# Case Study: A Strand-Rich Minibinder on the Indolepyruvate Oxidoreductase Beta Subunit

The target was the beta subunit of indolepyruvate oxidoreductase, possibly a single domain of it. None of the binders described here was made or tested in a laboratory; structures and binding outcomes alike are computed predictions.

Target sequence: MKKDILIAGVGGQGILSLAYVLDNSAVDAGFCFKQTEVHGMAQRGGGVVSHVRLSDRKIYSDMIPTGTADIILSIEPLEALRYLDYLIPGGLIISNSQPFINIPEYPEMDQLEASIKSYNSILFDATKLAKEAGTIYAENMVLLGALSHYISIDTEIMKKWVKNLFAPKGEKIVNMNLKAFDAGLDVVQKWQTH

Starting design: GEVEVTLTETSDGDKILVVEKVEDDDVKKITISQDDDGNLVVEIEFFNGTVYTVTFSKDGSVSVKAENPSEDVTVIATFERRR

Structure prediction before any mutation:
Amino acid sequence: MKKDILIAGVGGQGILSLAYVLDNSAVDAGFCFKQTEVHGMAQRGGGVVSHVRLSDRKIYSDMIPTGTADIILSIEPLEALRYLDYLIPGGLIISNSQPFINIPEYPEMDQLEASIKSYNSILFDATKLAKEAGTIYAENMVLLGALSHYISIDTEIMKKWVKNLFAPKGEKIVNMNLKAFDAGLDVVQKWQTH
Amino acid sequence: GEVEVTLTETSDGDKILVVEKVEDDDVKKITISQDDDGNLVVEIEFFNGTVYTVTFSKDGSVSVKAENPSEDVTVIATFERRR
Repeated sequence: MKKDILIAGVGGQGILSLAYVLDNSAVDAGFCFKQTEVHGMAQRGGGVVSHVRLSDRKIYSDMIPTGTADIILSIEPLEALRYLDYLIPGGLIISNSQPFINIPEYPEMDQLEASIKSYNSILFDATKLAKEAGTIYAENMVLLGALSHYISIDTEIMKKWVKNLFAPKGEKIVNMNLKAFDAGLDVVQKWQTH
Repeated sequence: GEVEVTLTETSDGDKILVVEKVEDDDVKKITISQDDDGNLVVEIEFFNGTVYTVTFSKDGSVSVKAENPSEDVTVIATFERRR
């Protein structure tokens, strides 16, 4: 298995937590990994991107080459479009549809959605599913659940690492995040493309 | 700014790596990987040019190396065992 996953969002949306689960799940499943979180300068709007590289062979570079990412996973829909130069032709975009408005000139949602949908994409309201799971803070785990369908790692391994991530916060928080994961997985299992 | 890197070993033998950032403005890049010996390596590069390398060795030891050290940034590395 080889997957290059670019995770995008804004600061505070739990991008490092997503990479943590993916990296540890990959090691547990017997794969190599590299994860690199890159920050823009603070005055550039707070975007954060994580390059997650998973392979059954040694990985030599910590950054995904442009035009080669298999998947863009985005917690924020505008951020999904920021890194399109990284996406392989025909590559998959998985994105939350709910905005986090952090700039004064945020695009109209109809135009933003149309742009994302012009690619091979899965666009859905992960924020709603996180709220239904018990907390808005679990939208990253909803998106991880959706991602899990497209990588060759057993979802039970991924759920173990979700549990490990949240265990210090107690069983209630663990269960909310597992429910969020399952909700995201359910979306993509039922997904139909045009 | 400050980065805290904690590796926790559970009673089941699992290792949980947590990286927390205080005042993100200073952090340019964080890389988490495994080296050729299977050790967990966390490299933190700050915008001022300081680079910290934290290595959690398979034998349970922790090393921290700083290149171009600065009083403006720091990394704190901790290894914990749970029961």

The starting design was an 83-residue minibinder whose second and third strands made most of the contact. On strand 3, the backbones of Lys28, Ile30 and Ile32 hydrogen-bonded with those of target residues His39, Glu37 and Gln35, so the binder lined up with a target strand. The side chain of Ile32 also met target Phe33. Strand 2 faced target helices: Asp14 formed a salt bridge with Lys160, Ile16 sat against Tyr20 and Asn164, and Val19 touched Leu16. Lys21 paired with target Glu37, Lys29 with Asp62, and Asp36, in a loop, with Lys58. Phe47, in another loop, rested on Met41. This design was the first running best.

## 1. Round 1: Positions 33, 34 and 47

Substitutions: Ser33 to Val, Gln34 to Val and Phe47 to Thr; predicted binding: greatly weakened relative to the running best. Ser33 had lain against target Lys34, Gln34 against Phe33, and Phe47 against Met41. The model could not place the variant reliably, so its new contacts cannot be read. Threonine offers Met41 much less surface than phenylalanine, which may have contributed, but the three changes were not separated. The starting design was kept.

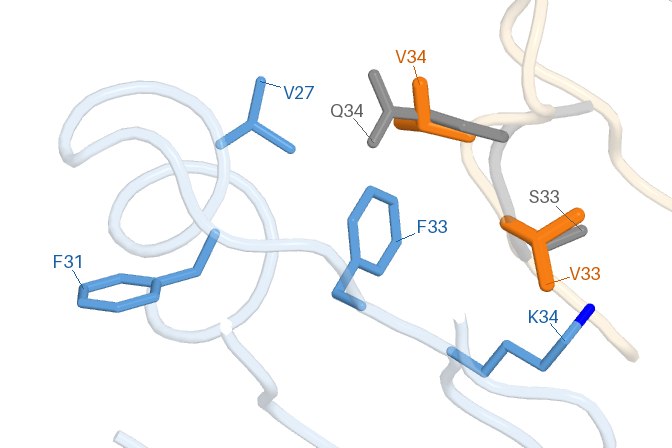
Close-up of Ser33 to Val and Gln34 to Val, laid onto the earlier design's pose, with the old side chains in gray, the new ones in orange and target residues Val27, Phe31, Phe33 and Lys34 in blue. Each close-up shows one of several predicted models, with close polar atoms joined by dashes; only those that persist from model to model count as bonds in the text.

## 2. Round 2: Positions 14, 28, 33 and 47

Introducing Asp14 to Glu, Lys28 to Pro, Ser33 to Val and Phe47 to Gln gave a large predicted decline in binding. Asp14 had bridged to target Lys160, and Lys28 had shared backbone hydrogen bonding with His39. Again no dependable placement emerged. Proline has no backbone N–H to donate, so Lys28 to Pro was a likely source of trouble on a strand that pairs through its backbone. The bundle leaves that unproven, and it was not carried forward.

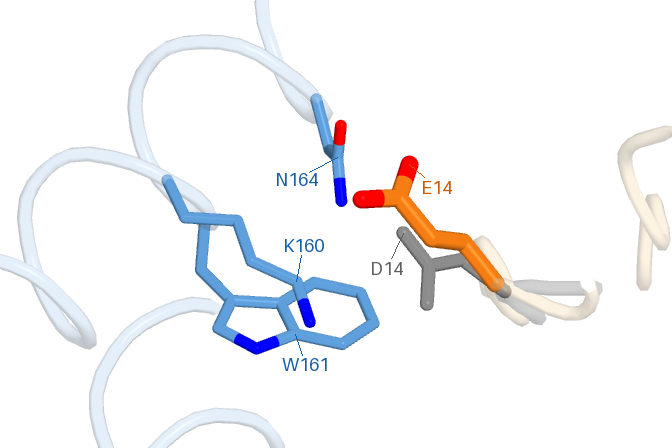
Close-up of Asp14 to Glu, laid onto the earlier design's pose, with target residues Lys160, Trp161 and Asn164.

## 3. Round 3: Positions 16, 19 and 21

Entry — Ile16 to Leu, Val19 to Met and Lys21 to Asn, binder against the target: predicted to be about level with the running best. Leu16 kept Asn164 and exchanged Tyr20 for Trp161, while Met19 stayed on target Leu16. Asn21 lost the salt bridge to Glu37 and the contacts with His39, and Lys29 lost its pairing with Asp62. The new nonpolar side chains perhaps made up for the lost charge pairs. The running best stood.

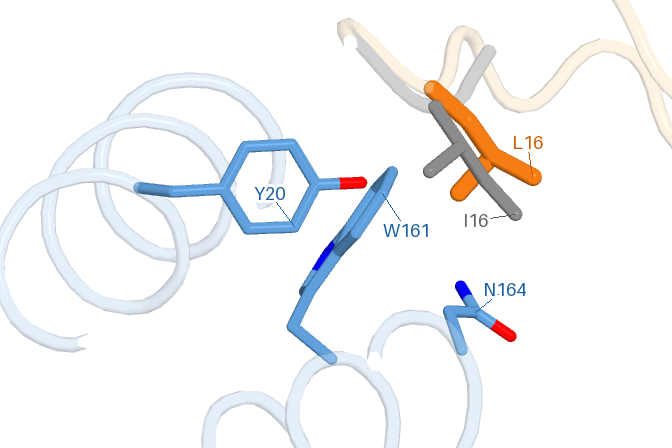
Close-up of Ile16 to Leu, with target residues Tyr20, Trp161 and Asn164.

## 4. Round 4: Positions 15 and 19

Given Lys15 to Arg and Val19 to Ile, the variant was expected to roughly equal the running best in binding the target. Position 15 made only marginal contact with Asn24 and Trp161 before the change, and Arg15 merely added a similar brush with Tyr20. Ile19 stayed on Leu16. Both substitutions preserved the character of the side chain, positive in one case and nonpolar in the other, which fits the small effect. The starting design remained in place.

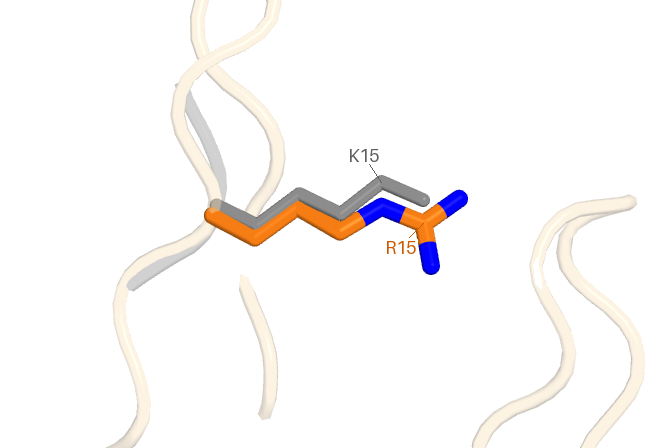
Close-up of Lys15 to Arg, with no target residue near enough to be drawn.

## 5. Round 5: Positions 19 and 34

When Val19 to Leu and Gln34 to Ile were applied, contact with the target was predicted to weaken. Leu19 lost its predecessor's steady hold on target Leu16, although the binder's Val22 moved onto that residue. Ile34 still covered Phe33. Lys21 also lost its links to Glu37 and His39, but the same links had vanished in round 4 without clear cost. The contacts do not settle which substitution was responsible, and neither was retained.

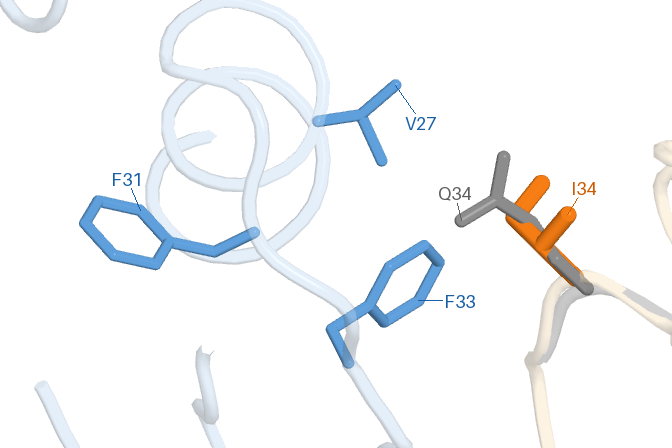
Close-up of Gln34 to Ile, with target residues Val27, Phe31 and Phe33.

## 6. Round 6: Positions 14 and 47

Per the model, binding after Asp14 to Tyr and Phe47 to Trp, relative to the running best, moved neither clearly up nor clearly down. Tyr14 gave up the salt bridge with Lys160 for a slight contact with Asn164. Trp47 remained on Met41, as might be expected when one large aromatic side chain replaces another. The lost charge pair was evidently not decisive in this setting. The running best did not change.

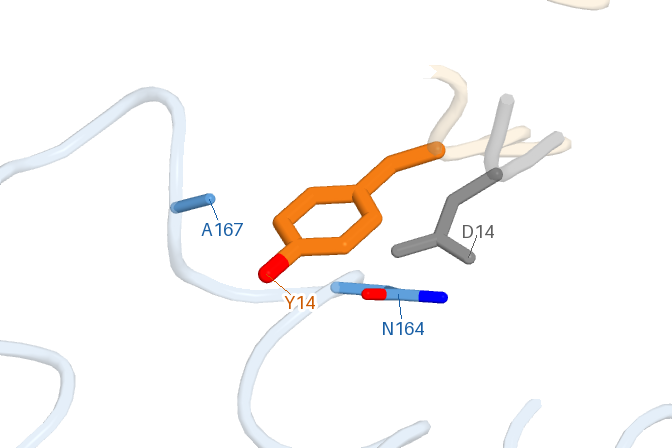
Close-up of Asp14 to Tyr, with the old binder laid onto the new pose and target residues Asn164 and Ala167 shown.

## 7. Round 7: Positions 21, 28 and 30

Substitutions: Lys21 to Gln, Lys28 to His and Ile30 to Asn; predicted binding: about unchanged relative to the running best. Gln21 lost the charge pairing with Glu37 and only grazed His39. His28 and Asn30 kept the backbone hydrogen bonding with His39 and Glu37, which may explain why the variant held its level. The starting design was still the one to beat.

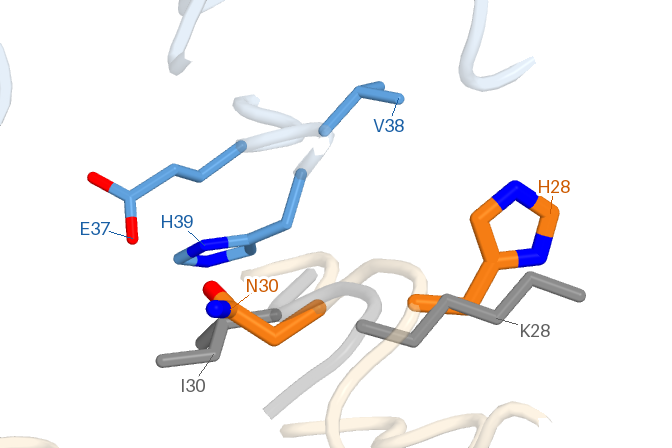
Close-up of Lys28 to His and Ile30 to Asn, with target residues Glu37, Val38 and His39.

## 8. Round 8: Positions 17, 28 and 34

Introducing Leu17 to His, Lys28 to Tyr and Gln34 to Lys gave a predicted improvement in binding. Tyr28 kept the backbone pairing with His39 and added contact with Val38, a plausible benefit of its larger aromatic side chain. Lys34 moved from Phe33 to Val27, while His17 still met Tyr20 only lightly. Elsewhere Ile16 gained Asn24 and Lys15 gained Trp161, though the salt bridges of Asp14 and Lys21 were lost. The credit belongs to the set, which became the new running best.

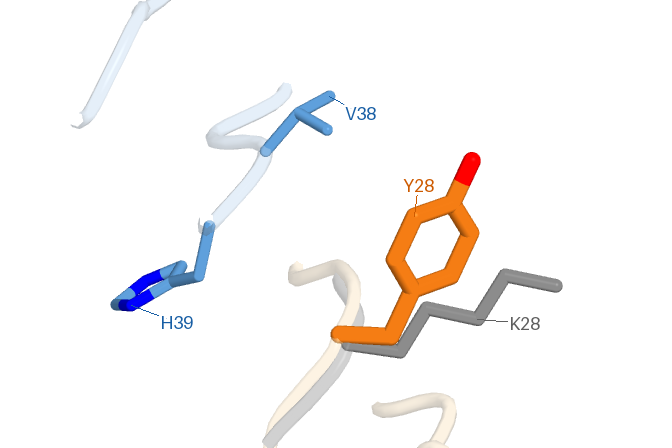
Close-up of Lys28 to Tyr, with target residues Val38 and His39.

## 9. Round 9: Positions 10, 18, 31 and 33

Entry — Thr10 to Phe, Val18 to Thr, Thr31 to Ile and Ser33 to Gln, binder against the target: a predicted improvement on the running best. Phe10 and Thr18, at positions previously without steady contact, reached Asn164 and Tyr20. Ile31 gave up hydrogen bonds to Thr36 and Asp62 but stayed against both. Gln33 added a hydrogen bond to Lys34, within reach of its longer polar side chain. Asp14 also recovered its bridge to Lys160. All four substitutions were carried forward, none individually proven.

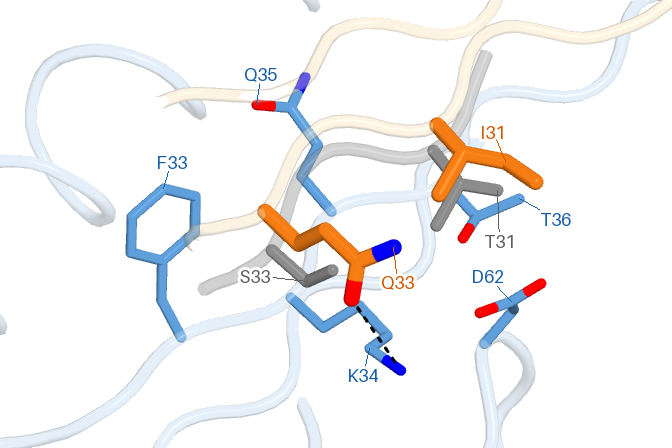
Close-up of Thr31 to Ile and Ser33 to Gln, with target residues Phe33, Lys34, Gln35, Thr36 and Asp62.

## 10. Round 10: Positions 10, 27, 30 and 32

Given Phe10 to Ser, Val27 to Thr, Ile30 to Lys and Ile32 to Trp, the variant was expected to fall far short of the running best in binding the target. Phe10 had covered Asn164, and Ile32 had sat among Tyr20, Phe33 and Gln35; Val27 had touched His39 only slightly. With no trustworthy placement, the new contacts are unknown. Tryptophan may have been too bulky for the site filled by Ile32, but the other changes could equally matter. The round 9 design was retained.

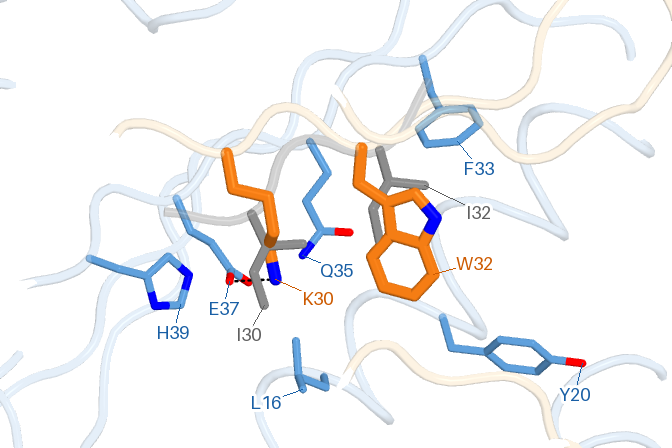
Close-up of Ile30 to Lys and Ile32 to Trp, with target residues Leu16, Tyr20, Phe33, Gln35, Glu37 and His39.

## 11. Round 11: Positions 29 and 30

When Lys29 to Glu and Ile30 to His were applied, contact with the target was predicted to weaken greatly. Lys29 had lain against Thr36, and Ile30 had paired through its backbone with Glu37. The model again gave no reliable pose. A negative Glu29 was probably unwelcome near acidic Asp62, the residue Lys29 had bridged to in the starting design. The share due to His30 is unknown, and both changes were dropped.

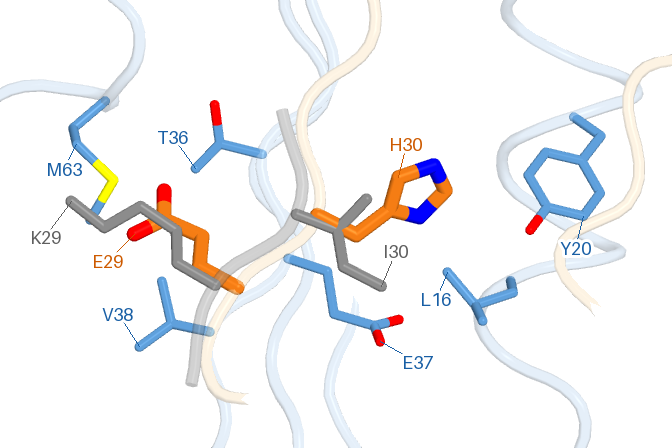
Close-up of Lys29 to Glu and Ile30 to His, laid onto the earlier design's pose, with target residues Leu16, Tyr20, Thr36, Glu37, Val38 and Met63.

## 12. Round 12: Positions 10, 14 and 19

Per the model, binding after Phe10 to Tyr, Asp14 to His and Val19 to Leu, relative to the running best, moved sharply downward. Tyr10 shifted from Asn164 to Pro168. His14 met Asn164 but lost the bridge to Lys160, as expected without aspartate's negative charge. Leu19 lost both the backbone hydrogen bond to Tyr20 and the packing there. His17 also lost its hydrogen bonds to Asp23 and Asn24. These losses came together, so no single cause stands out. The running best was unchanged.

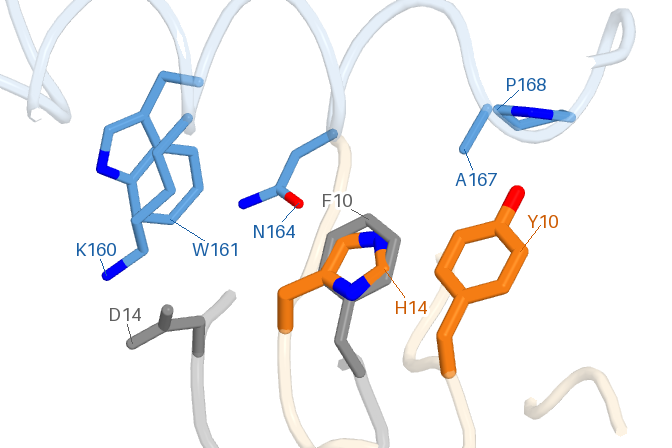
Close-up of Phe10 to Tyr and Asp14 to His, with target residues Lys160, Trp161, Asn164, Ala167 and Pro168.

## 13. Round 13: Positions 17, 30, 33 and 82

Substitutions: His17 to Leu, Ile30 to Val, Gln33 to Ser and Arg82 to Tyr; predicted binding: weakened relative to the running best. Leu17 kept Tyr20 but lost His17's hydrogen bonds to Asp23 and Asn24, which a nonpolar side chain cannot form. Ser33 lost the hydrogen bond to Lys34, whereas Val30 kept its backbone pairing with Glu37. Tyr82 gained a hydrogen bond to the backbone of Ala167 while still touching Pro168. That gain did not rescue the set, which was set aside.

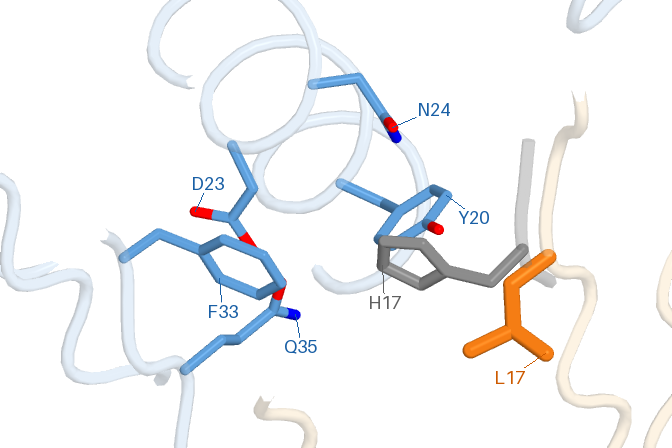
Close-up of His17 to Leu, with target residues Tyr20, Asp23, Asn24, Phe33 and Gln35.

## 14. Round 14: Positions 19 and 82

Introducing Val19 to Ile and Arg82 to Tyr gave a predicted improvement in binding. Ile19 kept both the backbone hydrogen bond and the packing at Tyr20, with a slightly larger nonpolar side chain. Tyr82 again reached the backbone of Ala167 and lay against Ala167 and Pro168, where Arg82 had touched only Pro168. Its aromatic ring and hydroxyl probably suit that spot, though the two changes were not separated. Together they gave the new running best.

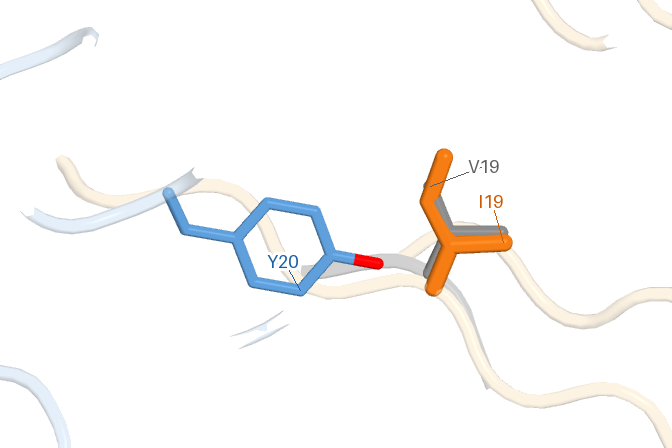
Close-up of Val19 to Ile, with target residue Tyr20.

## 15. Round 15: Positions 32, 34 and 82

Entry — Ile32 to Arg, Lys34 to Ala and Tyr82 to Val, binder against the target: a large predicted regression from the running best. Arg32 kept the backbone pairing with Gln35 and added a hydrogen bond to it, but lost the packing on Phe33. Ala34 settled on Phe33. Val82 lost all steady contact near Ala167, including a hydrogen bond its side chain cannot make. The individual shares remain unresolved, and the round 14 design was kept.

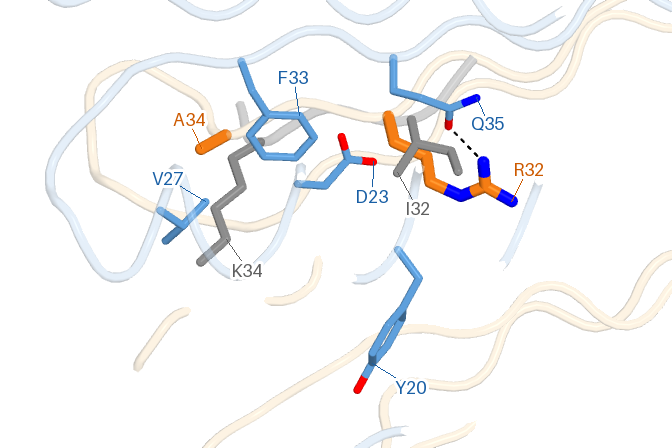
Close-up of Ile32 to Arg and Lys34 to Ala, with target residues Tyr20, Asp23, Val27, Phe33 and Gln35.

## 16. Round 16: Positions 15, 16, 18 and 36

Given Lys15 to Pro, Ile16 to Glu, Thr18 to Asn and Asp36 to Asn, the variant was expected to fall far short of the running best in binding the target. Ile16 had rested on Trp161 and Leu165, Thr18 on Tyr20, and Asp36 had bridged to Lys58. No dependable pose was obtained. A charged Glu16 was probably a poor match for those largely nonpolar neighbours, but proline on the same strand and the lost charge at position 36 confuse the picture. None of the four was adopted.

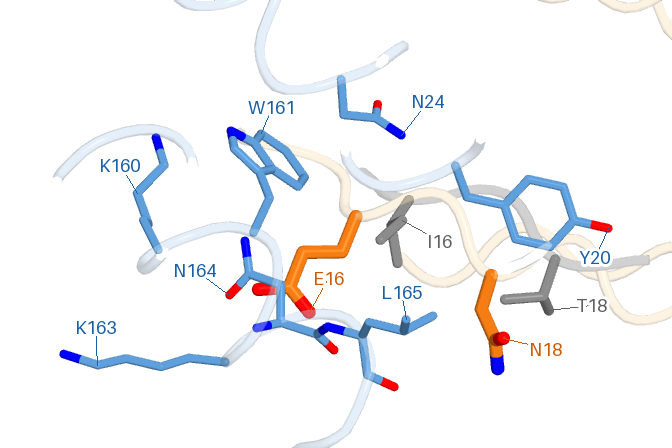
Close-up of Ile16 to Glu and Thr18 to Asn, laid onto the earlier design's pose, with target residues Tyr20, Asn24, Lys160, Trp161, Lys163, Asn164 and Leu165.

## The design that emerged

The round 14 design was the overall best, predicted to bind far better than the starting design.

Final design: GEVEVTLTEFSDGDKIHTIEKVEDDDVYKIIIQKDDDGNLVVEIEFFNGTVYTVTFSKDGSVSVKAENPSEDVTVIATFERYR

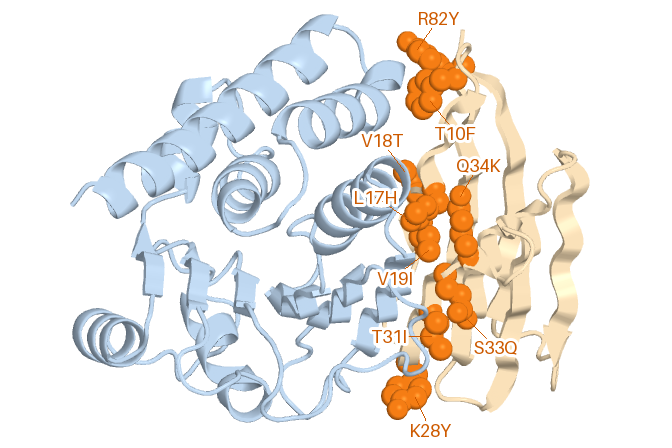
The whole final complex, with the target in pale blue, the binder in pale orange and the side chains that differ from the start as orange spheres.

## What this target wants from a binder

The predictions favor a binder strand that pairs with target residues Phe33 to His39. Positions 28, 30 and 32 carry that pairing through their backbones, so proline is best avoided there. Tyrosine at 28 adds contact with Val38. At 32, isoleucine suits Phe33; tryptophan and arginine appeared only in heavily losing sets. Position 30 is less clear: asparagine was tolerated in one set, while lysine, histidine and valine came with losses.

Between these, position 33 seems to want a polar side chain, ideally glutamine facing Lys34, and position 31 accepts isoleucine beside Thr36 and Asp62. Lysine is the safer choice at 29, near acidic Asp62. At 34, lysine accompanied a gain, while valine, isoleucine and alanine accompanied losses.

Against the helices, the predictions favor a nonpolar residue at 16 for Trp161 and Leu165, histidine at 17 for Asp23 and Asn24, and valine or isoleucine at 19 for Tyr20. Leucine at 19 appeared in two losing sets. Phenylalanine at 10 and tyrosine at 82 extend the contact to Asn164, Ala167 and Pro168.

Charge pairs deserve more caution. Asp14 with Lys160 and Lys21 with Glu37 are present in the best design, yet each was lost in rounds that held level or improved. Asp36 with Lys58 is worth keeping, though its value was never isolated. At 47, a large aromatic side chain on Met41 looks safer than threonine or glutamine. Most of these lessons come from substitutions made together, so they are best treated as leads to test one at a time.